# Nanobody replacements against a Francisella sensor histidine kinase

A lone tyrosine stands near the end of a helix in the site studied here, on a sensor histidine kinase from Francisella tularensis. The site is mostly helical, with a short loop carrying a phenylalanine. All structures and outcomes below come from computation, and none from experiment.

Target sequence, possibly a single domain: LQKSMLSSVSHDLKTPLASILGALSSIKSYKDSFNPEQQVEILDLALTESKRLDSYIDNIIQMIKVDSGKLSLNIQNVNSNFFLT

Starting nanobody: QVQLQESGGGLVQAGGSLRLSCAASAANFIIAQMGWYRQAPGKERAAAAAAFLSGLTIAADSVKGRFTISRDNAKNTVYLQMNSLKPEDTAVYYCAAIALSDDDFEYWGQGTQVTVSS

Modelled complex:
Amino acid sequence: LQKSMLSSVSHDLKTPLASILGALSSIKSYKDSFNPEQQVEILDLALTESKRLDSYIDNIIQMIKVDSGKLSLNIQNVNSNFFLT
Amino acid sequence: QVQLQESGGGLVQAGGSLRLSCAASAANFIIAQMGWYRQAPGKERAAAAAAFLSGLTIAADSVKGRFTISRDNAKNTVYLQMNSLKPEDTAVYYCAAIALSDDDFEYWGQGTQVTVSS
Repeated sequence: LQKSMLSSVSHDLKTPLASILGALSSIKSYKDSFNPEQQVEILDLALTESKRLDSYIDNIIQMIKVDSGKLSLNIQNVNSNFFLT
Repeated sequence: QVQLQESGGGLVQAGGSLRLSCAASAANFIIAQMGWYRQAPGKERAAAAAAFLSGLTIAADSVKGRFTISRDNAKNTVYLQMNSLKPEDTAVYYCAAIALSDDDFEYWGQGTQVTVSS
């Protein structure tokens, strides 16, 4: 049960990370093939996915605080924030 | 390990069309970007078009309006529709993918020849 949940969380963390790597690798490898406006679009993708990763990590930390009993919050709303795409 | 299977290359007259396909077999890997790159004789390999997992697509200025890239994320498959082909489009076309894996980030197909006769 915990293994299945951890595997699912791990996969969902890797999705925005892969998107960041894809964007940066594309710029590094083939910058001369993309015009400046396309380069900004790719950079914006990386920035957006970085912010999503940061938000996902914050939600995980908040969920850990609720589970430890430090906060008395309804975690149903926290779960919907974890999976925004 | 990511493996790429390309298809659709060949010989075509100027003004004609071809559609390239590339399927990635990538159990347990997220493929963040798939693209088509080409290398004409005596030239460096250059990006022709790329499609990102997000839905962002880009095409090089030299093919913009003539080539359209699309991606089926569920099948890990990318397509390149090439219209209004010119002799200067003659090249080996490579499918490539960027995936988060333990060993490597970039994966390449073996390439398919596209020849456009005048």

Numbering is sequential along each chain and follows no antibody scheme. Replacements are always in the binder, and the residues they contact belong to the target. Each candidate is made from, and compared with, the baseline, meaning the best design so far. Replacements carry forward only where stated.

## p.Ile30Leu and p.Phe52Ile

Binder Ile30 in CDR1 rests against target His11, Lys14, Thr15 and Ala18, while Phe52 in CDR2 covers Ser26, Ile42 and Leu45. With leucine at 30 and isoleucine at 52, the candidate is less likely to bind, by the model. No reliable pose emerges. Isoleucine may not fill the ring's space, though either replacement could be responsible.

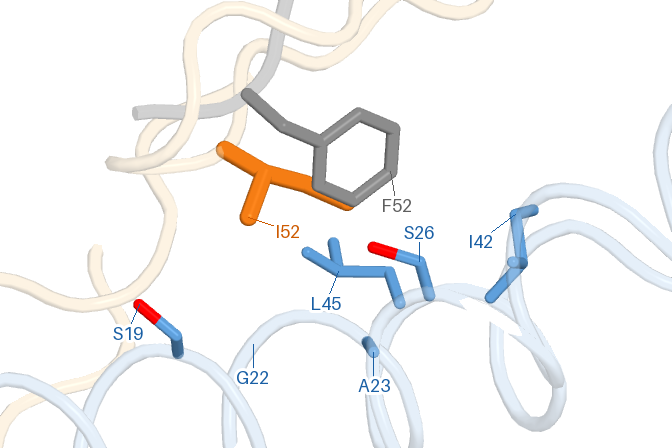
The p.Phe52Ile replacement near Gly22, Ser26, Ile42 and Leu45, with the old side chain gray, the new one orange and target residues blue. The close-ups each come from a single predicted structure, whose polar contacts are dashed; the description keeps to bonds found in a majority of the models.

## p.Phe105Asn

Phe105 in CDR3 lies against target Leu21. Asparagine here brings a predicted gain, and this candidate becomes the baseline. Asn105 has no consistent partner, but binder Glu106 gains a hydrogen bond to target Tyr30 as Ala47 loses contact with that ring. Removing bulk may let CDR3 settle differently.

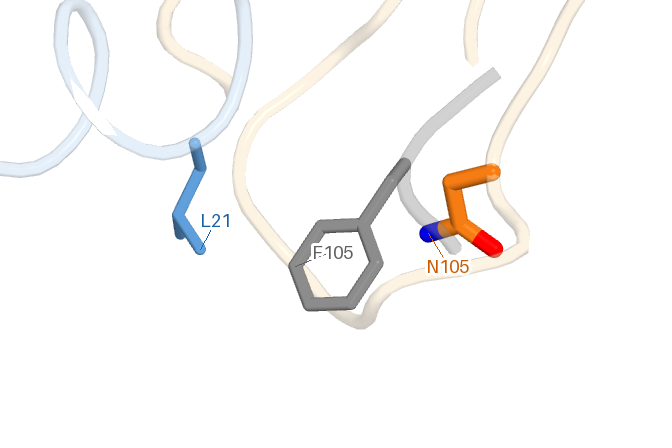
The p.Phe105Asn replacement beside target Leu21.

## p.Ser54Phe and p.Ile58Val

In CDR2, Ser54 touches target Leu45, and Ile58 meets Phe34, Gln38 and Ile42. Predicted affinity holds about level with phenylalanine and valine in their places. Val58 keeps the same partners and Phe54 reaches Thr15 and Glu49, but the bond from binder Glu106 to Tyr30 disappears. Gains and losses may cancel.

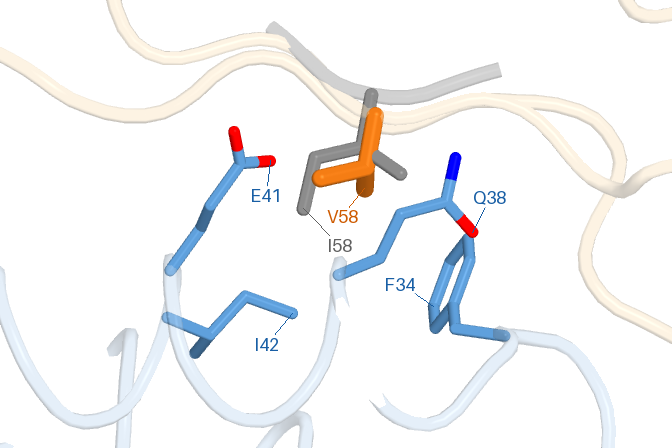
The p.Ile58Val replacement among target Phe34, Gln38, Glu41 and Ile42.

## p.Phe52Ser and p.Asp103Leu

Phe52 spans target Gly22, Ser26, Ile42 and Leu45, whereas Asp103 in CDR3 has no regular partner. Changing them to serine and leucine gives a large predicted loss. The model finds no dependable pose. The missing ring is the likelier cause, since serine would leave a largely nonpolar patch uncovered.

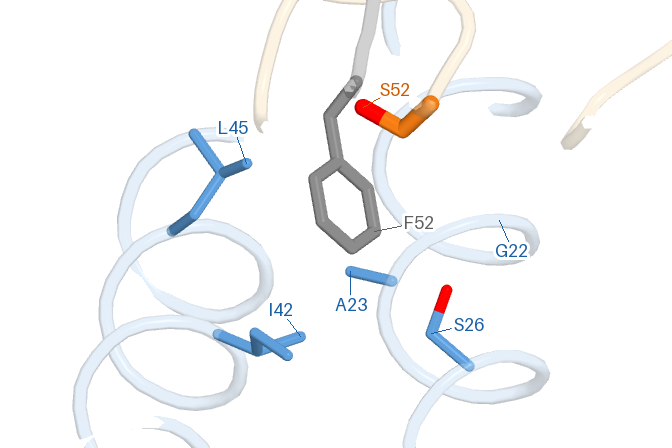
The p.Phe52Ser replacement facing target Gly22, Ser26, Ile42 and Leu45.

## p.Ile30Leu and p.Leu56Tyr

Binder Ile30 contacts target Lys14 and Ala18, and Leu56 in CDR2 contacts Ile42 and Leu45. With leucine at 30 and tyrosine at 56, the modelled interface deteriorates. Leu30 retains its partners. Tyr56 keeps Leu45 and hydrogen-bonds to Glu41 but leaves Ile42, perhaps a poor exchange of nonpolar packing for a bond that competes with water.

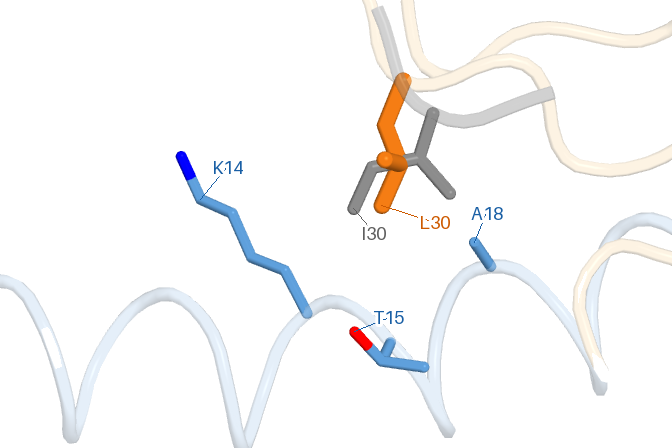
The p.Ile30Leu replacement beside target Lys14, Thr15 and Ala18.

## p.Ala32Gly and p.Phe52Tyr

Ala32 in CDR1 sits against target Ala18, and Phe52 covers Gly22, Ser26, Ile42 and Leu45. Glycine and tyrosine together are computed to be favorable, and both enter the baseline.

Tyr52 keeps the ring's contacts, adds Ala23 and hydrogen-bonds to Ser26, while Gly32 only grazes Ala18, Ser19 and Gly22. Binder Gln33 gives up its own Ser26 bond and lies against Gly22, and Ile98 reaches Ser26. The new hydroxyl and a closer approach to the helix could both contribute.

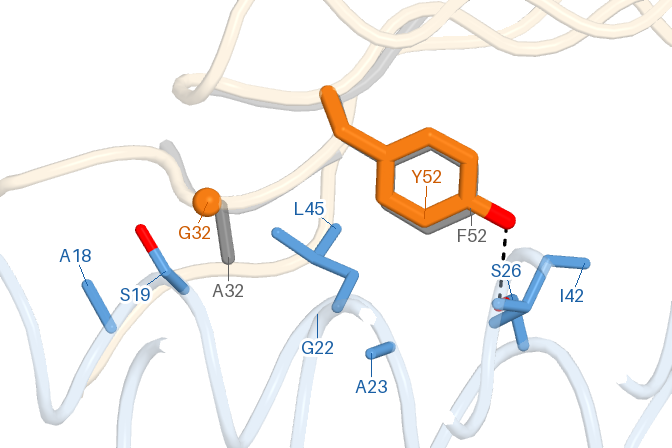
The p.Phe52Tyr and p.Ala32Gly replacements near target Ala18, Gly22, Ser26, Ile42 and Leu45.

## p.Ile30Val and p.Gly32Lys

Binder Ile30 contacts target His11, Lys14, Thr15 and Ala18, and Gly32 skims Ala18, Ser19 and Gly22. Predicted affinity falls steeply with valine and lysine there. No convincing pose remains. Lysine probably lacks room so near the helix, though shortening residue 30 may also matter.

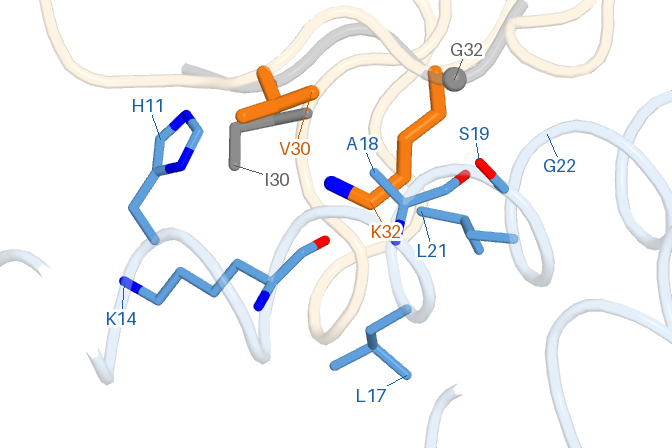
The p.Ile30Val and p.Gly32Lys replacements, laid onto the baseline pose near target Lys14, Ala18 and Gly22.

## p.Ile58Thr

Ile58 nestles among target Phe34, Gln38, Glu41 and Ile42. Threonine makes the candidate less likely to bind, by the model. Thr58 retains only Phe34 and Ile42. Elsewhere, binder Gln33 regains its Ser26 bond and Ile98 loses that serine. Similarly sized valine appeared tolerated earlier, so the hydroxyl probably suits this nonpolar spot poorly.

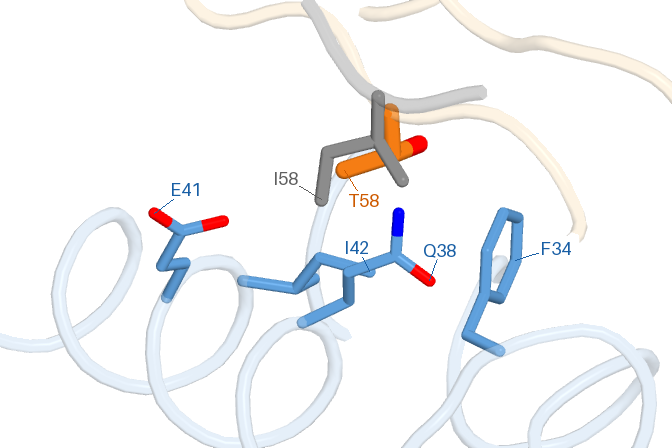
The p.Ile58Thr replacement among target Phe34, Gln38, Glu41 and Ile42.

## p.Leu53Phe and p.Leu56Val

Leu53 in CDR2 brushes target Thr15 and Ser19, and Leu56 rests on Ile42 and Leu45. Phenylalanine and valine here are computed to be strongly unfavorable. Phe53 meets Thr15, but Val56 keeps only Leu45. Binder Tyr52 and Ile98 both lose packing against Ser26, although Gln33 bonds to it. Shorter reach at 56, bulk at 53 or both may unsettle the fit.

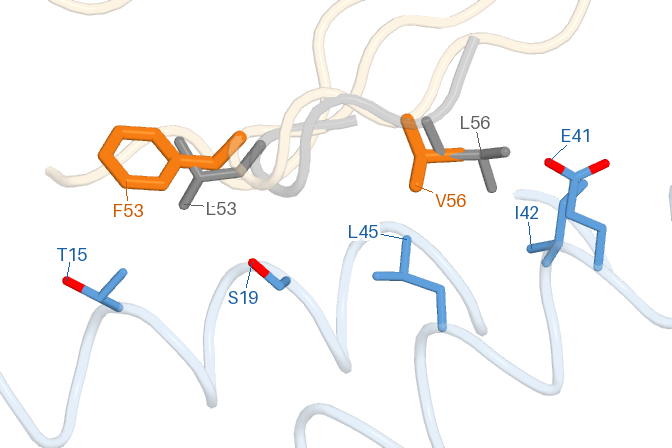
The p.Leu56Val and p.Leu53Phe replacements near target Thr15, Ser19, Ile42 and Leu45.

## p.Leu56Ile and p.Leu100Ile

Leu56 touches target Ile42 and Leu45, while Leu100 in CDR3 lies along Lys14, Leu17, Ala18 and Leu21. Isoleucine at both positions yields a predicted loss. Ile56 lets go of Ile42, and Ile100 of Lys14 and Leu21. At Ser26, the bond from binder Gln33 returns and Ile98 slips away. Hydrophobicity is preserved, so branching nearer the backbone is the likely problem.

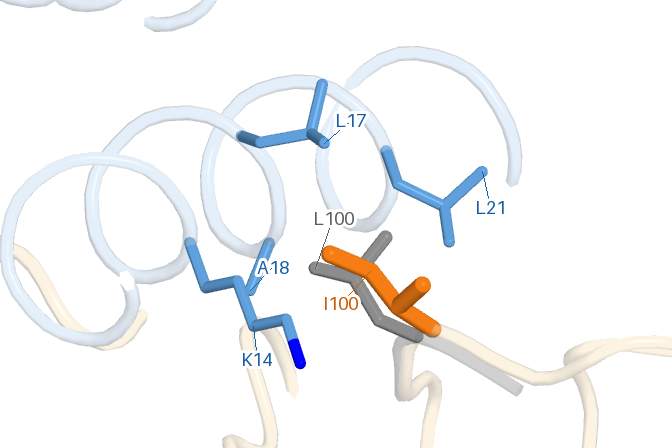
The p.Leu100Ile replacement along target Lys14, Leu17, Ala18 and Leu21.

## p.Gly32Ile and p.Tyr52Phe

Gly32 lies just off target Ala18, Ser19 and Gly22. Tyr52 covers Gly22, Ala23, Ile42 and Leu45 and bonds to Ser26. With isoleucine and phenylalanine, the modelled interface deteriorates severely. The pose becomes uncertain. Because earlier baselines dock with Phe52, crowding by Ile32 is the stronger suspect.

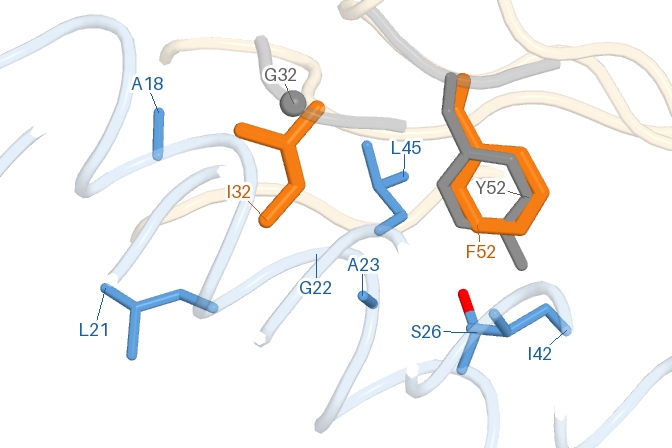
The p.Tyr52Phe and p.Gly32Ile replacements near target Ala18, Gly22, Ser26 and Ile42.

## p.Gln33Leu

Binder Gln33 in CDR1 lies over target Gly22. With leucine, the candidate is about as likely to bind, by the model. Leu33 covers the same glycine, while binder Ile98 loses Ser26. The glutamine amide appears dispensable in this baseline.

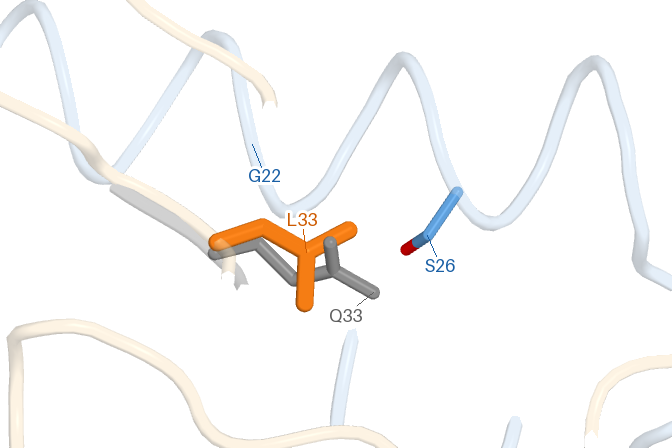
The p.Gln33Leu replacement near target Gly22 and Ser26.

## p.Leu53Asn and p.Ile58Leu

Leu53 has only slight contact with target Thr15 and Ser19, and Ile58 meets Phe34, Gln38, Glu41 and Ile42. Asparagine and leucine bring no clear predicted gain or loss. Asn53 touches and hydrogen-bonds to Ser19, Leu58 keeps all but Glu41, and binder Leu56 loses Ile42. The new bond may offset the thinner packing.

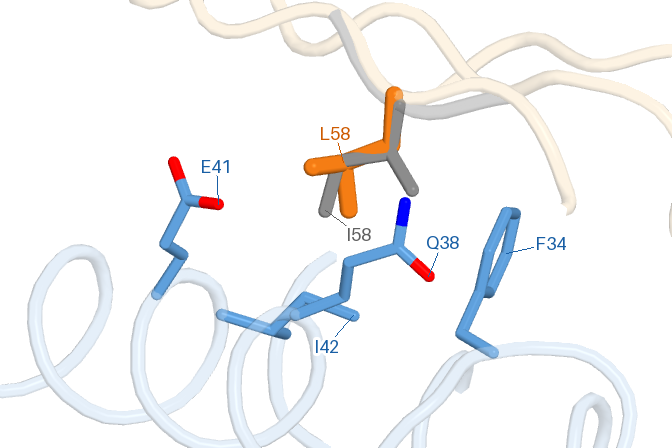
The p.Ile58Leu replacement among target Phe34, Gln38, Glu41 and Ile42.

## p.Leu53Ile

Leu53 skims target Thr15 and Ser19. Isoleucine leaves predicted affinity essentially unchanged. Ile53 settles against Ser19, and binder Gln33 bonds to Ser26 as Ile98 leaves it. Position 53 seems to contribute little with either isomer.

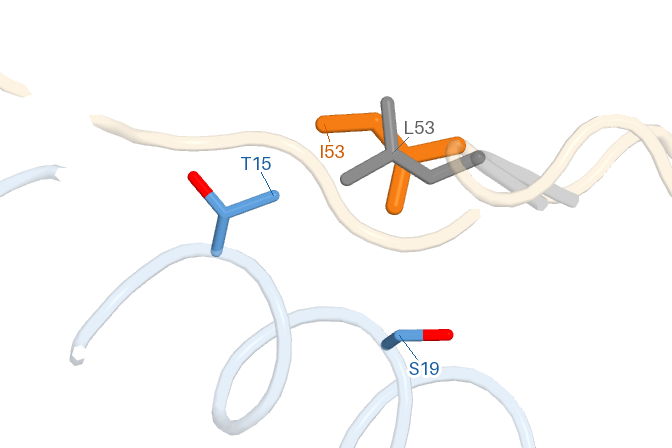
The p.Leu53Ile replacement beside target Thr15 and Ser19.

## p.Gly32Arg and p.Ile58Lys

Gly32 sits close to target Ala18, Ser19 and Gly22, and Ile58 contacts Phe34, Gln38, Glu41 and Ile42. Arginine and lysine make the candidate far less likely to bind, by the model. It has no trustworthy pose. Either could explain this, as arginine needs room and lysine brings charge to a largely nonpolar patch.

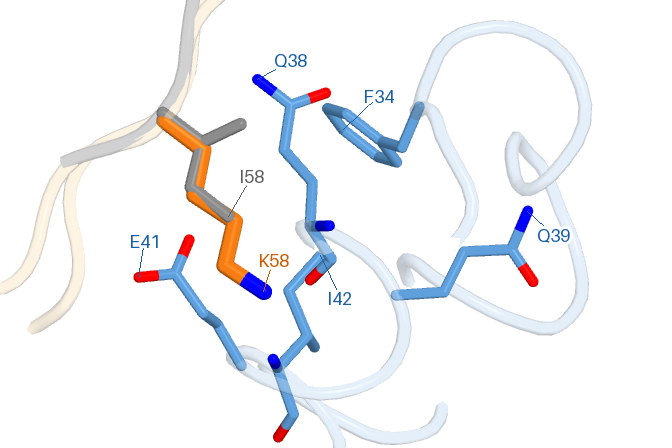
The p.Ile58Lys replacement, laid onto the baseline pose near target Phe34, Gln38, Glu41 and Ile42.

## p.Ile58Tyr and p.Leu100Gln

Ile58 fits against target Phe34, Gln38, Glu41 and Ile42, and Leu100 against Lys14, Leu17, Ala18 and Leu21. Tyrosine and glutamine produce a heavy predicted loss. Tyr58 keeps only Phe34 and Gln38, Gln100 merely brushes Leu17 and Leu21, and binder Asp61 loses its bond and packing with Asn35. An oversized ring may displace the binder from the target loop, though the replacements cannot be separated.

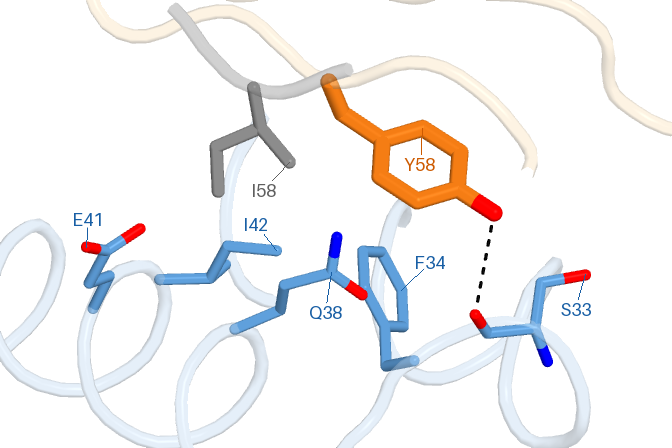
The p.Ile58Tyr replacement near target Ser33, Phe34, Gln38 and Ile42.

## p.Leu100Glu and p.Glu106Trp

Leu100 lies along target Lys14, Leu17, Ala18 and Leu21, while Glu106 in CDR3 only grazes Ser29 and Tyr30. With glutamate at 100 and tryptophan at 106, predicted affinity rises, and both replacements join the baseline.

Trp106 spreads over Ser25, Ser26, Ser29 and Tyr30 and hydrogen-bonds to Ser29. Framework Arg45 of the binder gains a bond to Tyr30, while Glu100 keeps only faint contact with Leu21. The broad indole plausibly outweighs the lost leucine packing, but neither replacement is tested alone.

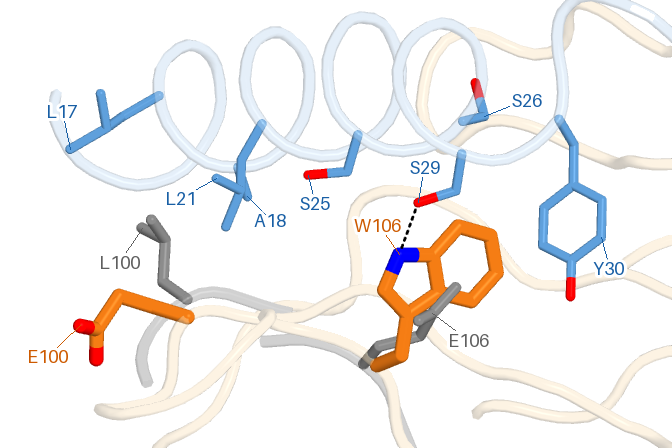
The p.Glu106Trp and p.Leu100Glu replacements near target Leu21, Ser25, Ser26, Ser29 and Tyr30.

## The resulting design

The best design carries p.Ala32Gly, p.Phe52Tyr, p.Leu100Glu, p.Phe105Asn and p.Glu106Trp. By the model, it is far more likely to bind than the starting nanobody, and its interface is predicted with confidence.

Final sequence: QVQLQESGGGLVQAGGSLRLSCAASAANFIIGQMGWYRQAPGKERAAAAAAYLSGLTIAADSVKGRFTISRDNAKNTVYLQMNSLKPEDTAVYYCAAIAESDDDNWYWGQGTQVTVSS

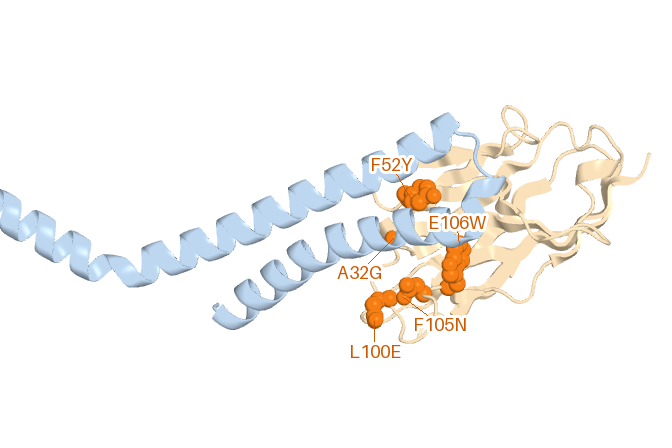
The final complex, with the target pale blue, the binder pale orange and side chains that differ from the start as orange spheres.

## What the target wants from a binder

The predictions favor an aromatic ring at binder position 52, over target Gly22, Ser26, Ile42 and Leu45. The best design uses tyrosine, with glycine at 32. They also favor leucine at 56, against Ile42 and Leu45, and a medium aliphatic side chain at 58, against Phe34 and Ile42.

In CDR3, they favor asparagine over phenylalanine at 105 and, at least alongside Glu100, tryptophan at 106 near target Ser29 and Tyr30. Binder Ile30 and Ile98 add packing along the helix. Framework Tyr37, Arg45 and Trp108 surround target Tyr30, while binder Ala47, Ala59 and Asp61 hydrogen-bond to target Ser33, Gln38 and Asn35, respectively. Binder positions 33, 53 and 54 appear to allow some variation.

The predictions argue against bulk at 32, removing the ring at 52, replacing Leu56, and polar, charged or aromatic side chains at 58. Most of these cautions rest on paired replacements, so the share of each is inferred.